# Edits to a minibinder against a DNA repair protein MmcB-related protein

The target was a DNA repair protein MmcB-related protein from Alphaproteobacteria.

Target sequence: MEQSRNIVTEEVSRGVCRLLVNMGLAVLSEFKLGNGRRMDVMGLDPKGRFTGVEIKSGAADFKADGKWPEYLPYCDAFYFAVRADFPRELLPEGCGIIVADVWDGAILRPAPPSSHAASLNGSRRRAQTIAFARAAAMRLSDP

Starting binder sequence: MKSELVKEFEEKLSEELAKLLESGSKEEIDKVIGELNDEFRQKIRESGSENPEELIVEIIVVTRKLMKPFMKAVKKLKKKKKKKK

This is the structural model for those sequences.
């Protein structure tokens, strides 16, 4: 009856990636942040701005995760991404909302500018941009 | 109660999927879905709907509703072709 968290996450991730690419972003899934946490999808626009997306497979998954604010310093915009049947009223007001599945995705609530965006200052932004570029290049060269 | 835009999307997607049932590649199927979604997202934005976000969610739901049985049918047809050989 219920899909496993891995299957739901993969399906939602595909829809998120399609959405962000259509918005003009380069995307990586499972992007490692400087704090050791992993962003489910990270997008990078031509001006060097980062859009982070955390996928929640269900209400229990969201309720078990109290640490999502730790992603905010690494994003210019932050979204939760969920399936259409997710109880979206559980999601906090300080984030954007994407609805997605394996075939499609859409922004339902635009992300407010991150109050932590200043922590991506010049040197930290350069470091993350380099990390993004290195990760993308290594994945492209890996058969 | 579906809006007329969502009904139009459902009809168009169903027609395009029927064309792809026996010979459509994954890439062709993905292209059709993407093109129809882009078209209808634009139509929704231009429609003046009070709640365009919920129309967009309905499009996502309809896409899944159509794609699940379609992909099962594609898999069935591929198994039948293998058994004939």
């Amino acid at each position: 009856m219920e899909q496993s968290r891995n299957i739901v996450t993969e399906e939602v991730s595909r829809g998120v990636c399609r959405l962000l690419v259509n918005m003009g972003l380069a995307v990586l899934s499972e992007f490692k942040l400087g704090n050791g946490r992993r962003m489910d999808v990270m997008g990078l626009d031509p001006k060097g701005r980062f859009t982070g997306v955390e996928i929640k497979s269900g209400a229990a998954d969201f309720k078990a995760d109290g640490k999502w604010p730790e992603y905010l310093p690494y994003c210019d915009a932050f979204y939760f991404a969920v399936r259409a049947d997710f109880p979206r009223e559980l999601l906090p007001e300080g984030c954007g909302i994407i609805v997605a599945d394996v075939w499609d995705g859409a922004i339902l609530r635009p992300a407010p500018p991150s109050s932590h965006a200043a922590s991506l200052n010049g040197s930290r932004r350069r470091a993350q941009t380099i990390a993004f570029a290195r990760a993308a290049a290594m994945r492209l060269s890996d058969p | 109660m579906k809006s007329e835009l969502v009904k139009e999307f459902e009809e168009k997607l169903s027609e395009e999927l029927a064309k792809l049932l026996e010979s459509g590649s994954k890439e062709e199927i993905d292209k059709v879905i993407g093109e129809l979604n882009d078209e209808f997202r634009q139509k929704i934005r231009e429609s003046g709907s009070e709640n365009p976000e919920e129309l967009i969610v309905e499009i996502i739901v309809v896409t899944r509703k159509l794609m699940k049985p379609f992909m099962k049918a594609v898999k069935k047809l591929k198994k039948k072709k293998k058994k004939k050989k």

All complex structures, and all effects on binding, were computed rather than measured.

## T63D

When T63D was applied, predicted binding weakened sharply. Thr63, on the binder's third helix, had rested against target Trp103, whereas the Asp63 candidate could not be placed reliably on the target. A charged carboxylate was probably a poor neighbor for the largely nonpolar indole ring. The starting design remained the incumbent.

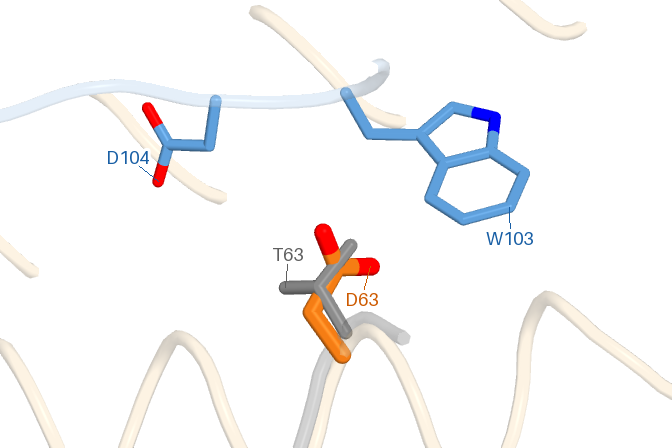
T63D, laid onto the earlier pose, with the old side chain in gray, the new one in orange and target Trp103 and Asp104 in blue. Dashes in these pictures mark polar contacts in a single prediction; the description keeps to bonds found in a majority of the models.

## R64W

The predicted outcome of R64W was a less stable complex. Arg64, on the third helix, had formed a salt bridge with target Glu11 and leaned on Trp103, although it lay near the like charge of target Arg83. With tryptophan, the binding mode became uncertain, perhaps through the lost charge or the added bulk. The edit was discarded.

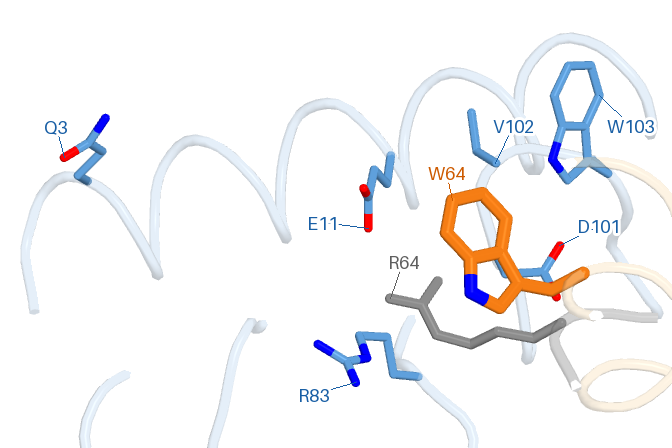
R64W, with target residues including Glu11, Arg83, Asp101 and Trp103.

## T63V

Given T63V, the candidate was expected to surpass the incumbent in binding. Val63 kept the contact with target Trp103 and added one with Asp104, although binder Ile33 drew away from Trp103. Valine resembles threonine in shape but has a methyl in place of the hydroxyl. Together with the aspartate result, this suggested that the site preferred a nonpolar side chain. T63V was carried forward.

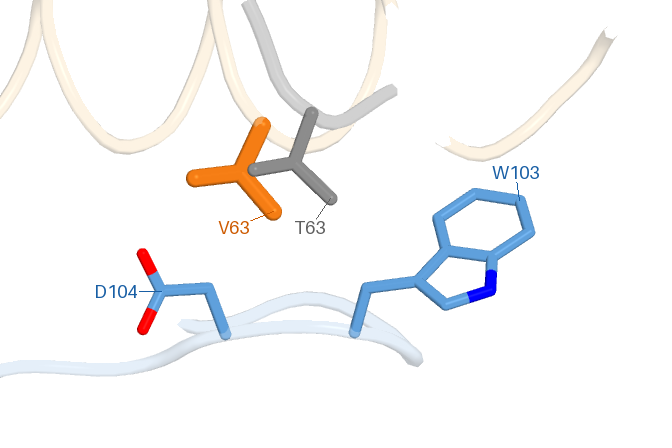
T63V, with target Trp103 and Asp104.

## I59V and R64A

Bearing I59V and R64A, the binder was predicted to bind much less strongly. In the incumbent, Arg64 paired with target Asp101 and lay against Trp103, but alanine only grazed them. Val59, also on the third helix, gave up the faint contact of Ile59 with target Asp104. Removal of the arginine seemed the likelier cause, though the edits were not separated. Neither was kept.

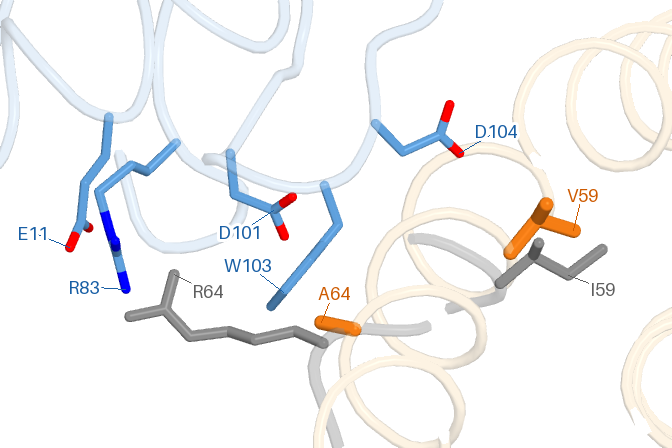
I59V and R64A, with target Glu11, Arg83, Asp101, Trp103 and Asp104.

## I56R and V61E

What I56R and V61E did to modelled binding was improve it. On the third helix, Val61 had scarcely reached target Ala84, whereas Glu61 formed a salt bridge with target Arg88. Ile56 had sat against target Leu108, while Arg56 only brushed Ala106.

The binder also shifted. Its Asp30 gained a hydrogen bond to target Trp103, its Ile33 returned to that ring, and its Glu53 bonded to the backbone of target Ile107. Hydrogen bonds from binder Asn37 to target Asp104 and from binder Arg41 to the target Gly105 backbone were lost, as was the salt bridge from binder Glu54 to Arg88. Glu61 thus took over as the partner of Arg88, but the gain could not be assigned to either edit alone. Both joined T63V in the incumbent.

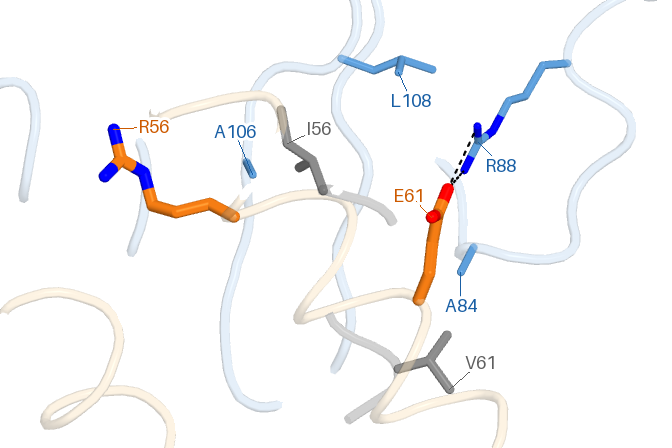
I56R and V61E, with target Ala84, Arg88, Ala106 and Leu108.

## I33L and E61R

When I33L and E61R were applied, the computed association became far weaker. Leu33, on the second helix, did not hold the contact that isoleucine had made with target Trp103. Arg61 met target Ala84 and hydrogen-bonded to its backbone, but replaced the salt bridge to Arg88 with a like-charge encounter. The binder moved, losing its Asp30 and Glu53 hydrogen bonds and the salt bridge from its Arg41 to target Asp104. Charge repulsion plausibly contributed, and both edits were dropped.

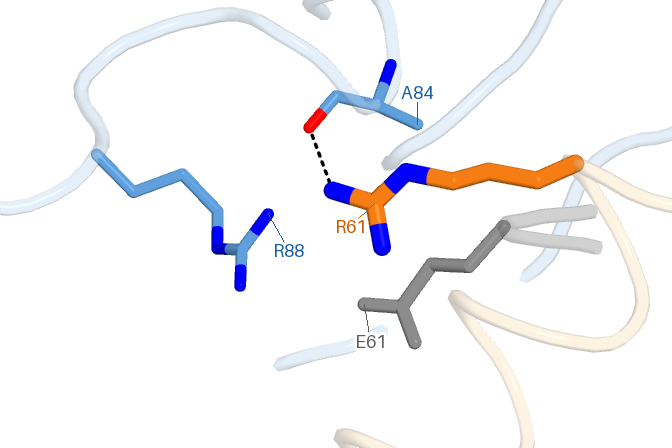
E61R, with target Ala84 and Arg88.

## G34L and R64F

The predicted outcome of G34L with R64F was a more stable complex. Gly34, on the second helix, had made no lasting contact, whereas Leu34 reached target Trp103. Leucine also generally favors a helix more than glycine does. In the incumbent's pose, Arg64 had touched target Ala84 and paired with Asp85 while lying close to Arg83. Phe64 lay against Ala84 and Asp85, giving up both the attraction and the repulsion. Either edit could have supplied the gain, and both were carried forward.

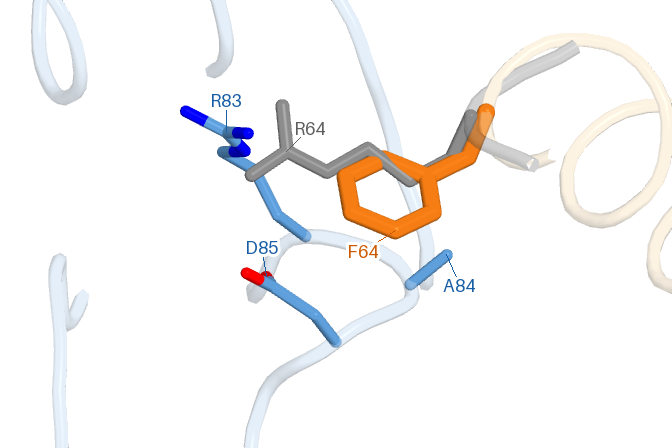
R64F, with target Arg83, Ala84 and Asp85.

## E53D

Given E53D, the candidate was expected to roughly equal the incumbent in binding. Glu53, on the third helix, had hydrogen-bonded to the backbone of target Ile107, which the shorter aspartate hardly reached. That bond therefore appeared to contribute little. Glu53 was retained.

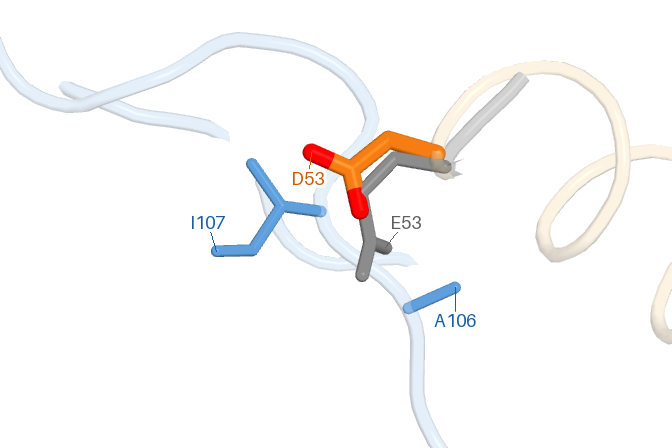
E53D, with target Ala106 and Ile107.

## E58H and F64A

Bearing E58H and F64A, the binder had about the same predicted affinity. Position 58, on the third helix, did not engage the target with either side chain. Ala64 kept only a glancing contact with target Ala84 and none with Asp85. The phenyl ring thus seemed dispensable, which hinted, without proving it, that Leu34 had supplied the earlier gain. Alanine here had previously accompanied a large loss, but it had then replaced a salt-bridged arginine in a different pose. The incumbent was unchanged.

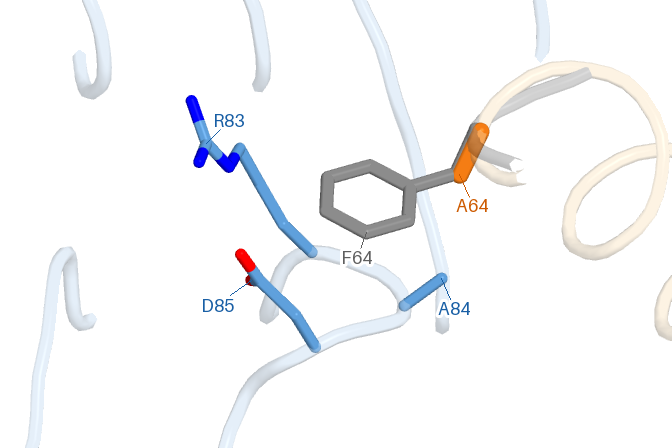
F64A, with target Arg83, Ala84 and Asp85.

## K78L

What K78L did to modelled binding was essentially nothing. Neither lysine nor leucine at this site, toward the end of the third helix, made a persistent contact with the target. The edit was not adopted.

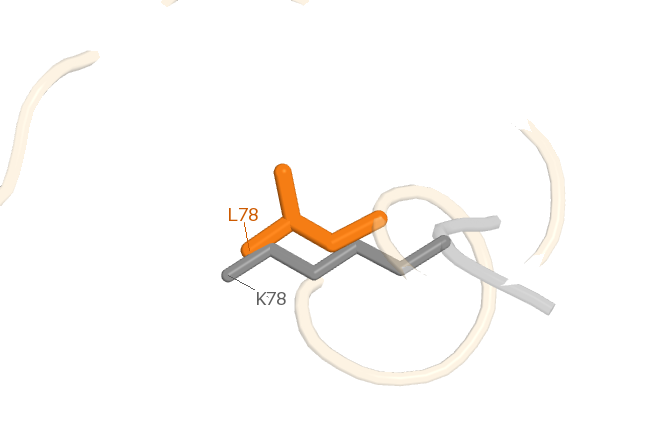
K78L, with no target residue near enough to be drawn.

## V57M

When V57M was applied, predicted binding fell steeply. Val57, on the third helix, had fitted against Ala106 and Leu108 in a target strand. Met57 touched both and also reached target Val99, so lost contacts did not explain the result. One possibility was that the longer, more flexible chain fitted poorly in a space that valine already filled. Val57 stayed.

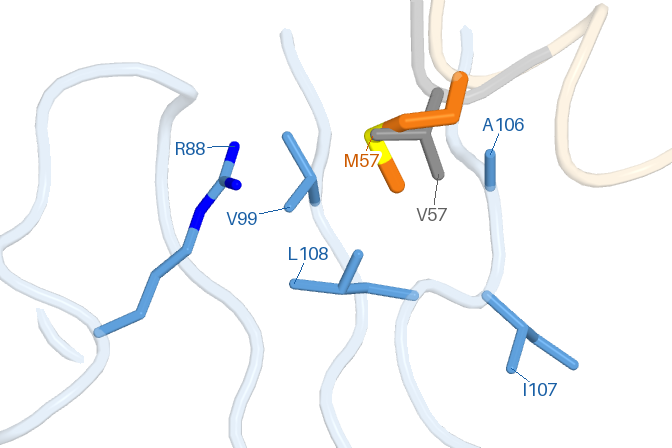
V57M, with target Arg88, Val99, Ala106, Ile107 and Leu108.

## N37R and E61D

The computed outcome of N37R with E61D was a destabilized complex. Asn37, on the second helix, had only skimmed target Trp103 and Asp104, whereas Arg37 formed a salt bridge with Asp101 and pressed against Asp104. Asp61 preserved the pairing with target Arg88, and binder Asp38 gained one with target Arg18, but binder Ile60 lost contact with Asp104. The additional salt bridges brought no net benefit, possibly because packing suffered, and the responsible edit remained unclear. Both were discarded.

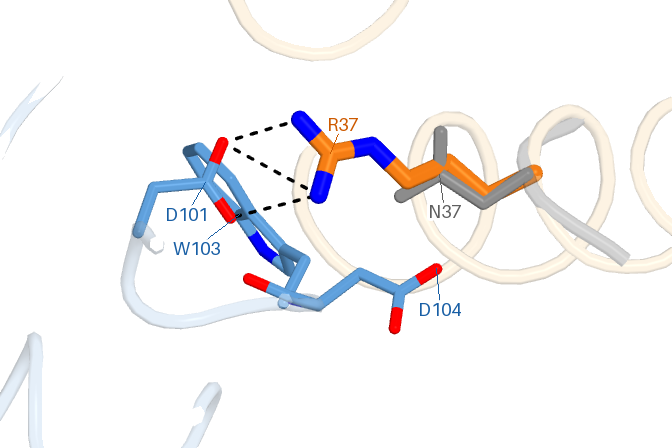
N37R, with target Asp101, Trp103 and Asp104.

## M71R

Given M71R, the candidate was expected to bind about as well as the incumbent. Met71, on the third helix, had no stable contact with the target, and arginine made only a marginal one with Trp103, apparently too slight to matter. Met71 was kept.

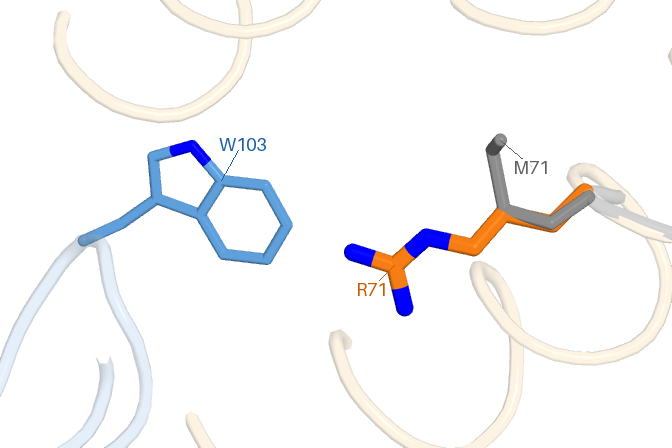
M71R, with target Trp103.

## E10K and M71R

Bearing E10K and M71R, the binder was predicted to bind with essentially unchanged strength. Position 10, on the first helix, stayed out of the interface with either charge, and Arg71 again grazed target Trp103. Binder Asp38 gained a salt bridge to target Arg18, while binder Arg41 came near that same positive charge, so the two effects may have offset each other. Neither edit was carried forward.

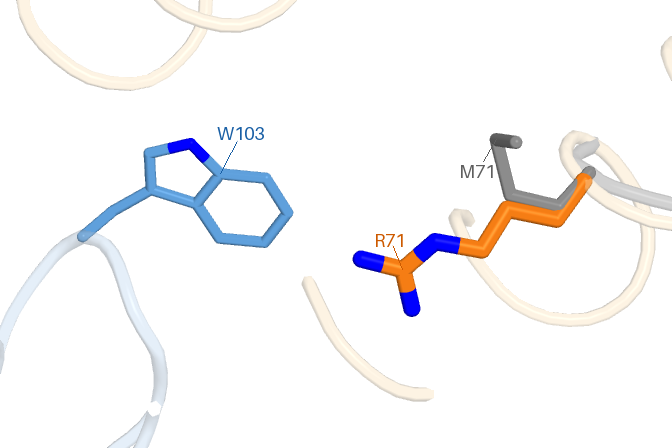
M71R in the candidate that also carried E10K, with target Trp103.

## I33Y and E61R

What I33Y and E61R did to modelled binding was reduce it greatly. Tyr33 maintained the contact of Ile33 with target Trp103, while Arg61 again exchanged a salt bridge for a like charge beside target Arg88. Both candidates containing E61R fared badly whether or not position 33 still met Trp103. This implicated the charge reversal, although it was never tested alone. The incumbent stood.

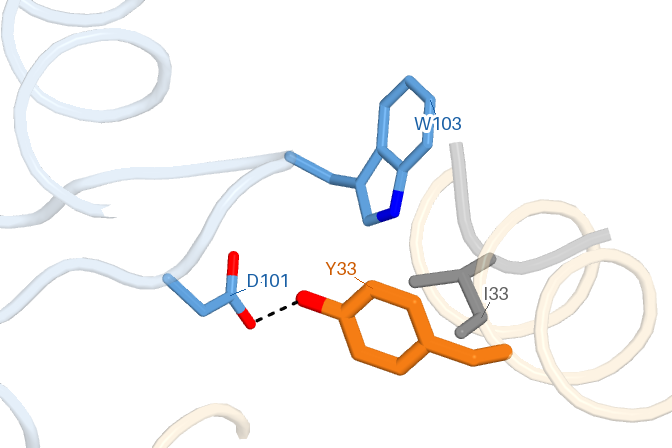
I33Y, with target Asp101 and Trp103.

## E15A

When E15A was applied, predicted binding persisted at about the same level. Neither glutamate nor alanine at this first-helix position engaged the target, and the edit was not kept.

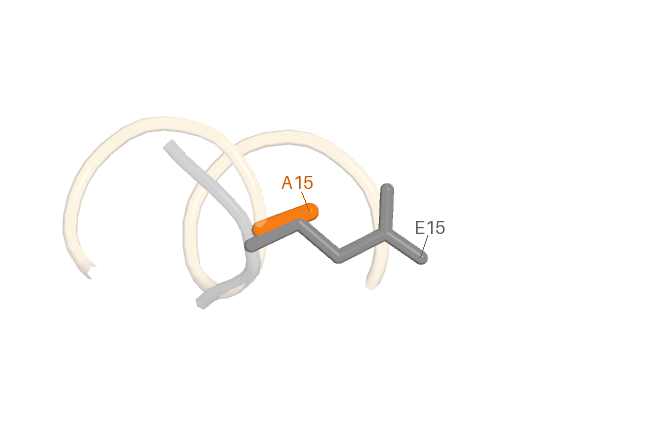
E15A, with no target residue near enough to be drawn.

## G34L, I56R, V61E, T63V and R64F together

The best design carried these five edits. It was predicted to bind far better than the starting design, and its interface was modelled with confidence.

Final binder sequence: MKSELVKEFEEKLSEELAKLLESGSKEEIDKVILELNDEFRQKIRESGSENPEELRVEIIEVVFKLMKPFMKAVKKLKKKKKKKK

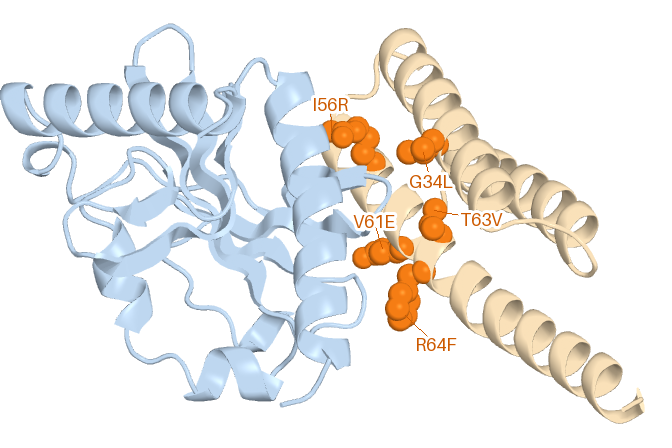
The final complex, with the target in pale blue, the binder in pale orange and side chains differing from the start as orange spheres.

The predictions favored a binder whose second and third helices surrounded target Trp103 with nonpolar side chains, namely Ile33, Leu34, Val63 and Met67, with Asp30 adding a hydrogen bond. Branched aliphatic residues covered the target's strands, Val57 on Ala106 and Leu108, and Ile60 on Val99 and Asp104 through Ala106. Complementary charges accompanied this packing. Binder Glu61 paired with target Arg88, and binder Arg41 and Arg56 paired with target Asp104, with Arg56 also bonding to the Gly105 backbone in the final model.

The predictions disfavored aspartate at binder position 63, methionine at 57 and, in the starting pose, tryptophan at 64. Paired edits also argued against a positive charge at 61 and against adding salt bridges at the expense of packing. In the final background, the changes tried at positions 10, 15, 53, 58, 64, 71 and 78 made little difference. What this target appeared to reward was nonpolar cover for Trp103, a compact fit on its strands and an acidic partner for Arg88.